Q: Which surface is this nanobody to cover on its target, the protein required for attachment to host cells from Burkholderiales?

The target sequence is: MGFGEPRRRRSASAPREPGNPESPMFHAVVHLDHHHAQVLHFDAHQVHAARIEPHHRRPHGDDQHAEEHALFEAVCQALQDTREVLVTGSHPVIGLFKHYVEAHRPQLATRIADYRPAAELSQGQLLALARQFFNAFDRMAGVPTPS

The starting nanobody is: QVQLVESGGALVQPGGSLRLSCAASGFTFRNYDMRWYRQAPGKEREWVAAITTGDNETTYEDSVKGRFTISRDDARNTVYLQMNSLKPEDTAVYYCAAQAVILVGPFIIVDFNPHWGQGTQVTVSS

Folding the sequences together gives this model.
């Protein structure tokens, strides 16, 4: 994939101040489908967005199992320092991802608060869903909600 | 500490050429796609060109295609913008940006929180 979609890539035309890369954010939300993921890391004040997508130069055409595991591994790598995670996406994919995480990344599995089927949302909608979820979740668990 | 320092901006006549440089430090340069942006007074910052890490694939905004060339030198941690056939509408502050890219097999993690330089002024005027 090239960087050549300039207008959409420049929808954040003023760069945000860089987040604090030395302090992992407390929460993340993922939307996952068969070929892509959107990951939002956030706290009360900041959102840091990332996408996971196929590289233009695909090495092989036909090993769906290996490609699926590579996608899931990329998602796990994007989440590795996050304390509480909400996973959303299509029902078949989130179940497959849950199995992958439990088998290959059990410490991450303990940080995933829920797997929730959801359609693809805008970044703002996905963030709003996640903030609403974690407000309720953190109160029930007794974990202070970061303001 | 991450630092991007642009240089090479100057006053030049229409039809002239300039080569901009952006020296990077404080991060592993080979893990980053590099981009040039520009901002004219009173306008929003706009993307100009990009070059990927590893395979050095280049892309350009339509108004600069054929006139501008982006390149990178990973050994010197430097990205360049060769600007030929300059026009008054190319007048702007030019910014270098570094976008983290992490490869996992056939997948790429694209981070939308890039590092920015402070800019170098290019003025095209008779």
């Amino acid at each position: 994939m090239g960087f050549g979609e300039p207008r959409r890539r420049r929808s954040a035309s003023a760069p945000r101040e860089p987040g604090n890369p030395e302090s992992p954010m407390f929460h993340a939300v993922v939307h996952l489908d068969h070929h892509h993921a959107q990951v939002l890391h956030f706290d009360a004040h900041q959102v840091h967005a990332a996408r996971i997508e196929p590289h233009h130069r695909r090495p092989h055409g036909d090993d769906q199992h290996a490609e699926e595991h590579a996608l899931f591994e990329a998602v796990c790598q994007a989440l590795q320092d996050t304390r509480e995670v909400l996973v959303t996406g299509s029902h078949p994919v989130i179940g497959l991802f849950k199995h992958y995480v439990e088998a290959h990344r059990p410490q991450l599995a303990t940080r995933i608060a829920d797997y929730r089927p959801a359609a693809e949302l805008s970044q703002g909608q996905l963030l709003a869903l996640a903030r609403q979820f974690f407000n309720a979740f953190d109160r029930m668990a007794g974990v202070p909600t970061p303001s | 500490q991450v630092q991007l320092v642009e240089s090479g901006g100057a006053l030049v006549q229409p039809g002239g050429s300039l080569r901009l440089s952006c020296a990077a430090s404080g991060f592993t340069f080979r893990n980053y796609d590099m981009r040039w942006y520009r901002q004219a007074p009173g306008k929003e910052r706009e993307w100009v060109a990009a070059i990927t890490t590893g395979d050095n694939e280049t892309t350009y905004e339509d108004s600069v295609k054929g006139r501008f060339t982006i390149s990178r030198d990973d050994a010197r941690n430097t990205v360049y913008l060769q600007m030929n056939s300059l026009k008054p509408e190319d007048t702007a502050v030019y910014y270098c940006a570094a976008q983290a890219v992490i490869l996992v097999g056939p997948f790429i993690i694209v981070d939308f929180n890039p590092h920015w330089g402070q800019g170098t002024q290019v003025t095209v005027s008779s």

A: The site consists mainly of a strand, the loop after it and a neighbouring helix, although the starting nanobody cannot be placed on it reliably. Every structure here is predicted, and each verdict on binding is computed from those structures, not measured. Residues are numbered sequentially along each chain, not by an antibody scheme.

Q: Call the best design so far the reference. Is the binder improved by editing Asp33 to Ile in CDR1 and Thr59 to Leu in CDR2?

A: It appears not; predicted binding worsens. Both edits replace polar side chains with hydrocarbon, but neither design has a dependable pose, so contacts cannot explain the decline.

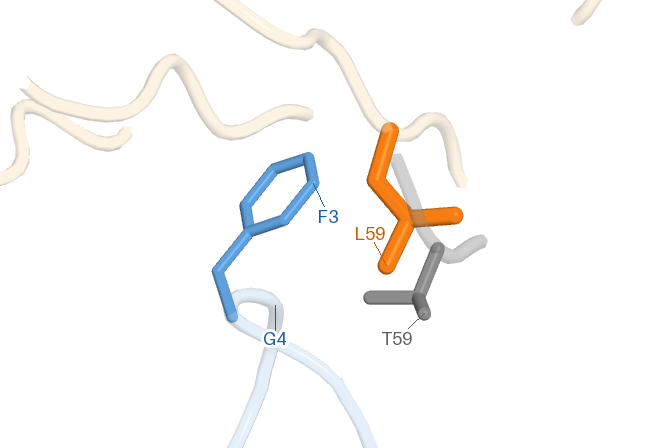
Binder Thr59 to Leu is shown with target Phe3 and Gly4, with the old side chain gray, the new one orange and target residues blue, as in all close-ups. Dashes in these pictures mark polar contacts in a single prediction; the description keeps to bonds found in a majority of the models.

Q: Does Thr59 to Pro, with Ile108 to Phe in CDR3, bring stronger binding than the reference?

A: No, modelled binding weakens. Proline restricts the backbone and phenylalanine adds a bulky ring, but with placement still uncertain, neither can be singled out.

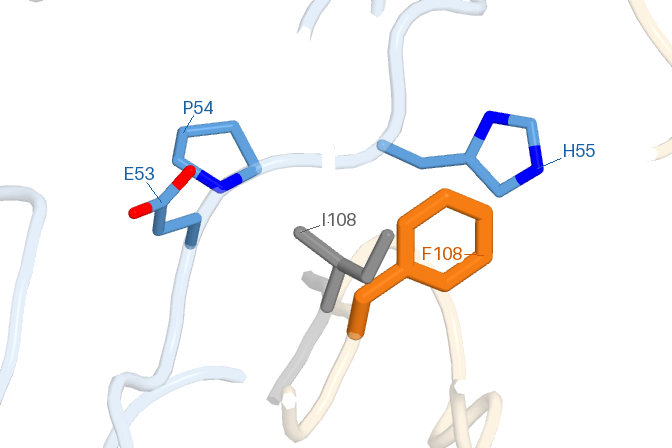
Binder Ile108 to Phe is shown with target Glu53, Pro54 and His55.

Q: Is it true, as my colleague thinks, that Asp33 to Glu with Val110 to Ile in CDR3 binds more poorly?

A: No, predicted binding is comparable. Each side chain gains one carbon and keeps its character, and the pose remains unresolved. Neither edit is kept.

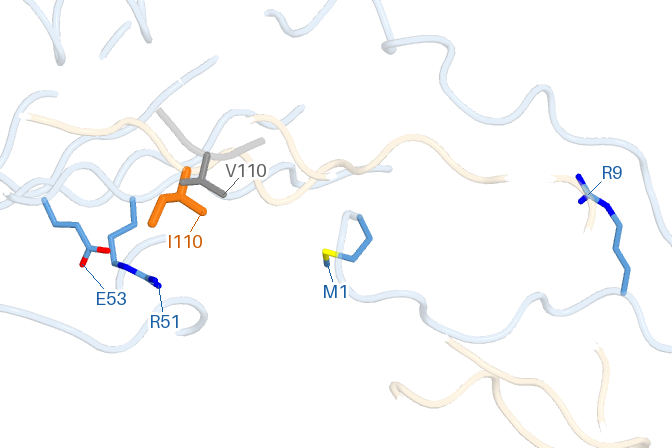
Binder Val110 to Ile is shown with target Met1, Arg9, Arg51 and Glu53.

Q: Is the binder improved by Pro106 to Tyr and Ile109 to Leu, both in CDR3?

A: Apparently not; computed binding worsens. This step trades a rigid residue for a large aromatic one and moves a side-chain branch, but there are no trustworthy contacts to interpret. The start remains the reference.

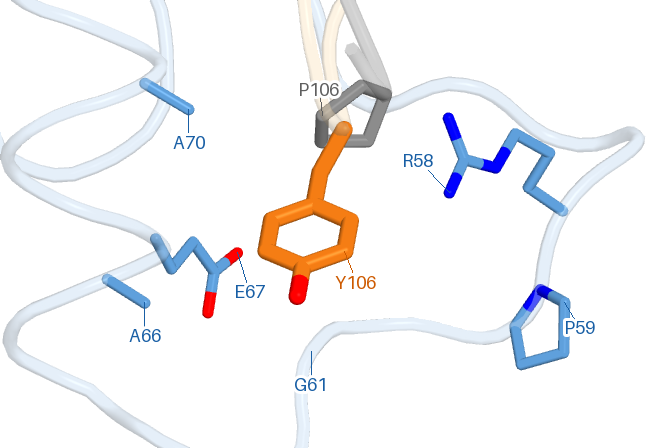
Binder Pro106 to Tyr is shown with target residues including Arg58, Glu67 and Ala70.

Q: Does Ile108 to Arg bring stronger binding?

A: Yes, far stronger binding is predicted, and this becomes the reference. The previously uncertain pose is now well defined. Binder Arg108 forms a salt bridge and a backbone-to-backbone hydrogen bond with target Glu53, and lies against both that residue and target His55. Isoleucine has no charge to offer the glutamate, so charge pairing plausibly anchors CDR3 along the strand.

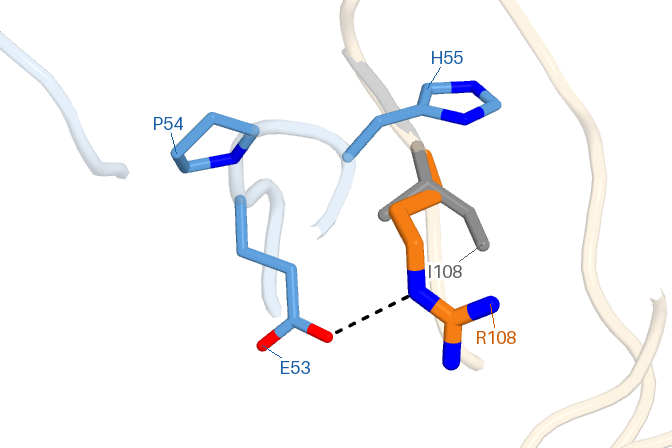
Binder Ile108 to Arg is shown with target Glu53, Pro54 and His55.

Q: My colleague expects Asn113 to Arg, in CDR3, to bind more poorly than this reference. Does it?

A: No, modelled binding is comparable. The asparagine only grazes target His48 and Ala49, whereas arginine rests against His48 and hydrogen-bonds to it. The closer contact brings no evident gain, so Asn113 stays.

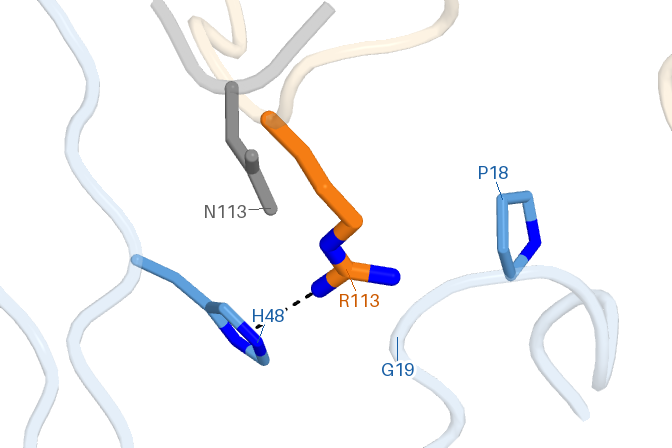
Binder Asn113 to Arg is shown with target Pro18, Gly19 and His48, with the old binder laid onto the new pose.

Q: Is the binder improved by the CDR3 pair Pro106 to Thr and Phe112 to Leu?

A: It appears so in the prediction, and both edits join the reference. Binder Thr106 keeps the backbone hydrogen bond to target His55 but gives up proline's contact with target Ala70. Binder Leu112 keeps the backbone bond to target Ala49 and the packing against Ala49 and Arg51, and adds Ala50. Leucine may fit the strand more snugly than a ring does, though this step cannot apportion the credit.

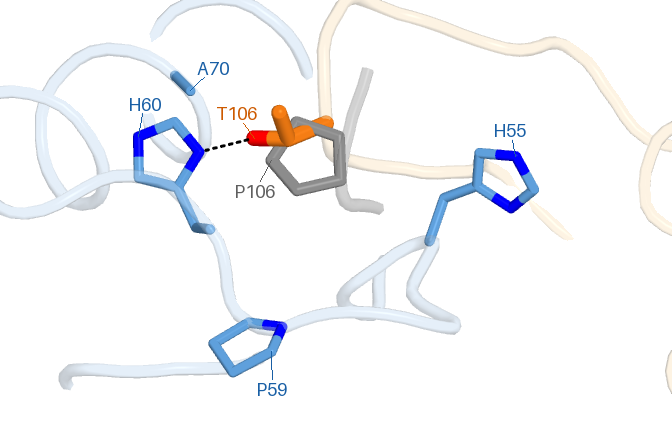
Binder Pro106 to Thr is shown with target His55, Pro59, His60 and Ala70.

Q: Do Thr106 to Leu and Val110 to Phe strengthen binding?

A: No, predicted binding weakens sharply. Their backbone bonds, to target His55 and Arg51 respectively, survive. Binder Leu106 gains packing against target Glu67 and Ala70, and binder Phe110 leans on target Arg51 as well as Glu53, which valine already touches. Yet the pose moves, suggesting that the extra bulk at one or both positions is hard to accommodate.

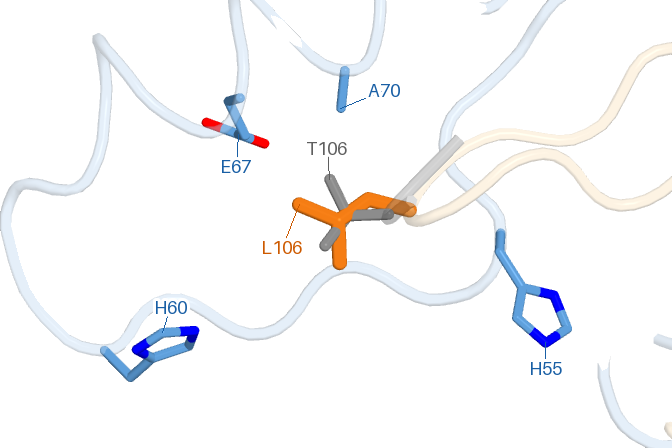
Binder Thr106 to Leu is shown with target His55, His60, Glu67 and Ala70.

Q: Does Ile109 to Phe bind more poorly than the reference, as my colleague suspects?

A: Yes, the prediction agrees with your colleague. Binder Ile109 touches Ile52 on the target's strand and Ala78 on its helix. Phenylalanine keeps both and reaches target Ala74, but the binder changes position. The ring is probably too large to sit between strand and helix as isoleucine does.

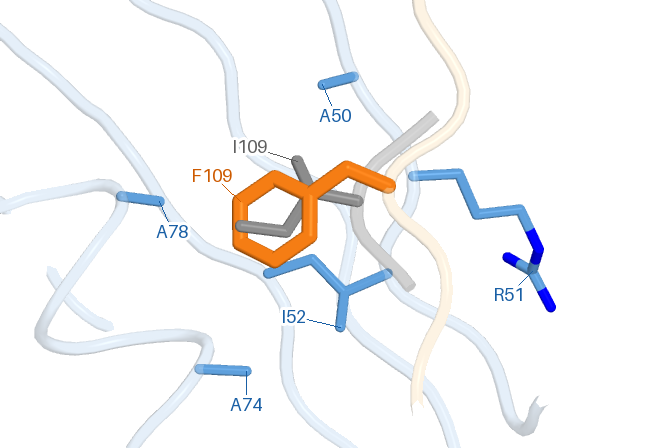
Binder Ile109 to Phe is shown with target residues including Ile52, Ala74 and Ala78.

Q: Is the binder improved by Arg108 to Asn with Leu112 to Gln?

A: It appears not; computed binding is far worse, and the pose changes. Binder Asn108 retains the backbone bond to target Glu53 but loses the salt bridge and the packing along Glu53, Pro54 and His55, touching target Arg9 instead. Binder Gln112 keeps leucine's contacts. That points toward the lost arginine, although a polar side chain at 112 may also carry a cost.

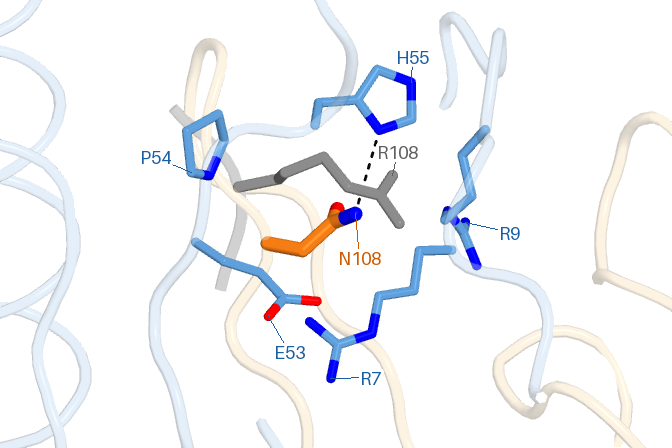
Binder Arg108 to Asn is shown with target Arg7, Arg9, Glu53, Pro54 and His55.

Q: Does Pro114 to Leu, in CDR3, bring stronger binding?

A: No; expected binding roughly matches the reference. Neither residue makes lasting contact with the target, which probably explains the indifference. Proline stays.

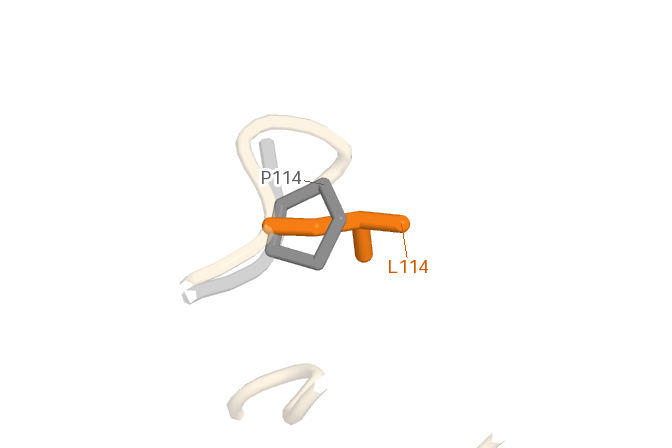
Binder Pro114 to Leu is shown, with no target residue close enough to be drawn.

Q: My colleague thinks Arg108 to Glu binds more poorly. What is your view?

A: The prediction agrees, by a wide margin. The backbone bond to target Glu53 and contact with target His55 persist, but two neighbouring negative charges replace the salt bridge. The binder repositions, and a new backbone hydrogen bond from its Gly105 to target Arg58 does not compensate. As a lone edit, this supports the inference that positive charge matters at 108.

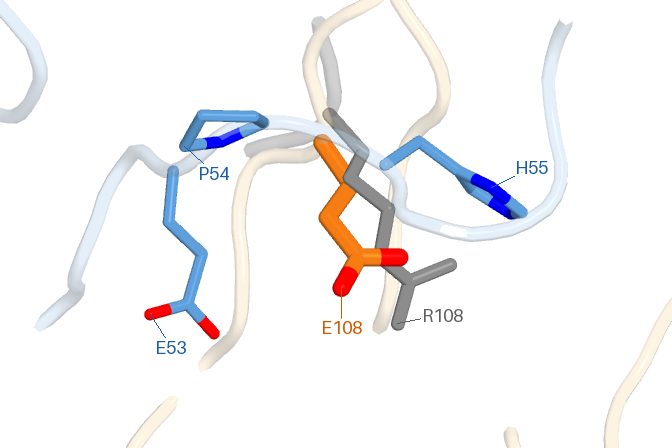
Binder Arg108 to Glu is shown with target Glu53, Pro54 and His55.

Q: Is the binder improved by Asn113 to Arg now that it carries Thr106 and Leu112?

A: It appears not; predicted binding is essentially unchanged. Arginine again replaces faint contact with target His48 and Ala49 by a hydrogen bond to His48, this time with an altered pose. The reference stands.

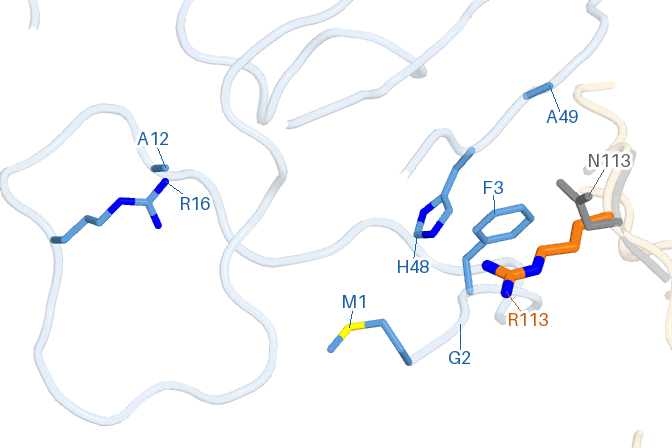
Binder Asn113 to Arg is shown with target residues including Arg16, His48 and Ala49.

Q: Do Leu103 to Ser and Asn113 to Pro, both in CDR3, bring stronger binding?

A: No, modelled binding weakens. Binder Leu103 rests against target His55, which serine hardly reaches, and Pro113 loses asparagine's light touch on target His48 and Ala49. As the pose moves, packing also disappears between binder Arg108 and target Glu53, and between binder Leu112 and target Ala50. The shorter side chain, proline's constrained backbone, or both could be responsible.

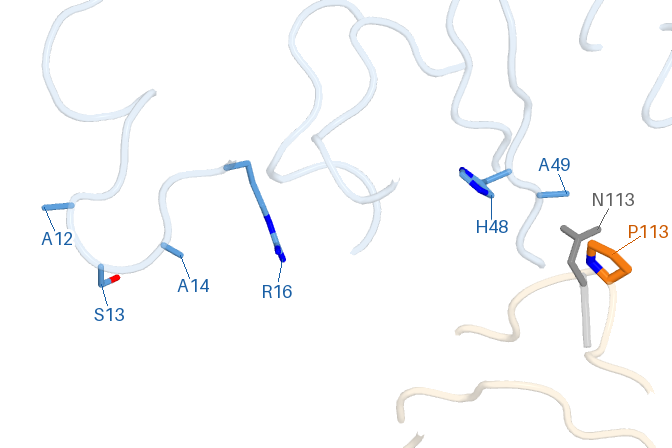
Binder Asn113 to Pro is shown with target residues including Arg16, His48 and Ala49.

Q: Is it true, as my colleague believes, that Asp55 to Ile in CDR2 binds more poorly?

A: No, it is predicted to bind more strongly, and the edit is kept. Binder Asp55 forms a salt bridge with target Arg57, whereas isoleucine settles against target His55 and His56. An exposed salt bridge competes with water, so covering the histidines may be worth more here.

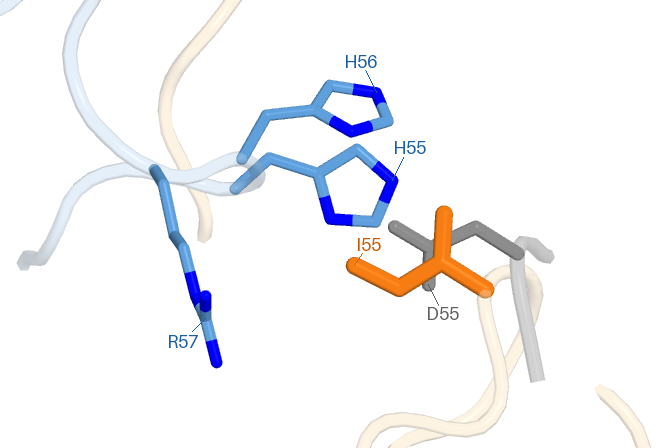
Binder Asp55 to Ile is shown with target His55, His56 and Arg57.

Q: Which design ranks best overall?

A: The one combining Asp55 to Ile, Pro106 to Thr, Ile108 to Arg and Phe112 to Leu. It has a confidently modelled interface and far better predicted binding than the start.

Its sequence is: QVQLVESGGALVQPGGSLRLSCAASGFTFRNYDMRWYRQAPGKEREWVAAITTGINETTYEDSVKGRFTISRDDARNTVYLQMNSLKPEDTAVYYCAAQAVILVGTFRIVDLNPHWGQGTQVTVSS

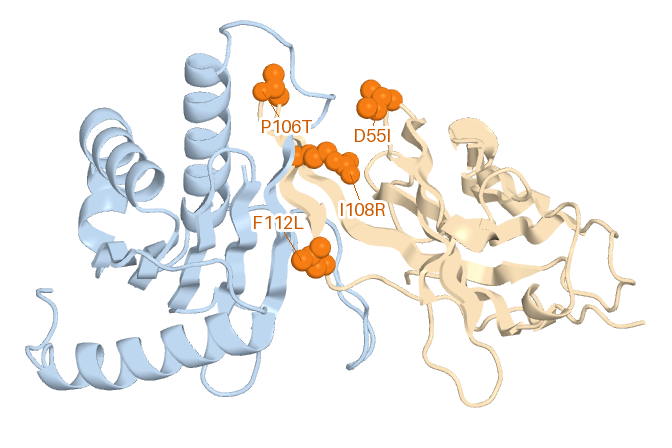
The whole final complex is shown with the target pale blue, the binder pale orange and the side chains that differ from the start as orange spheres.

Q: What does this target want from a binder?

A: The predictions favor a CDR3 running alongside the target's strand, with binder positions 106, 108, 110 and 112 making backbone hydrogen bonds to target His55, Glu53, Arg51 and Ala49 respectively. The clearest side-chain preference is arginine at 108, opposite target Glu53.

Around it, they favor medium-sized hydrophobic residues: binder Ile109 between strand and helix, Ile55 against the loop histidines, and possibly Leu103. Binder Thr106 and Leu112 are supported only as a pair. In the best model, binder Phe107 also spans strand and helix, and binder Glu57 pairs with target Arg57, though no step tests either.

The predictions argue against negative charge at 108 and a ring at 109. Less certainly, because those edits come in pairs, they also disfavor asparagine or phenylalanine at 108, extra bulk at 106 and 110, and serine at 103 with proline at 113. Added contacts alone are no assurance of stronger predicted binding.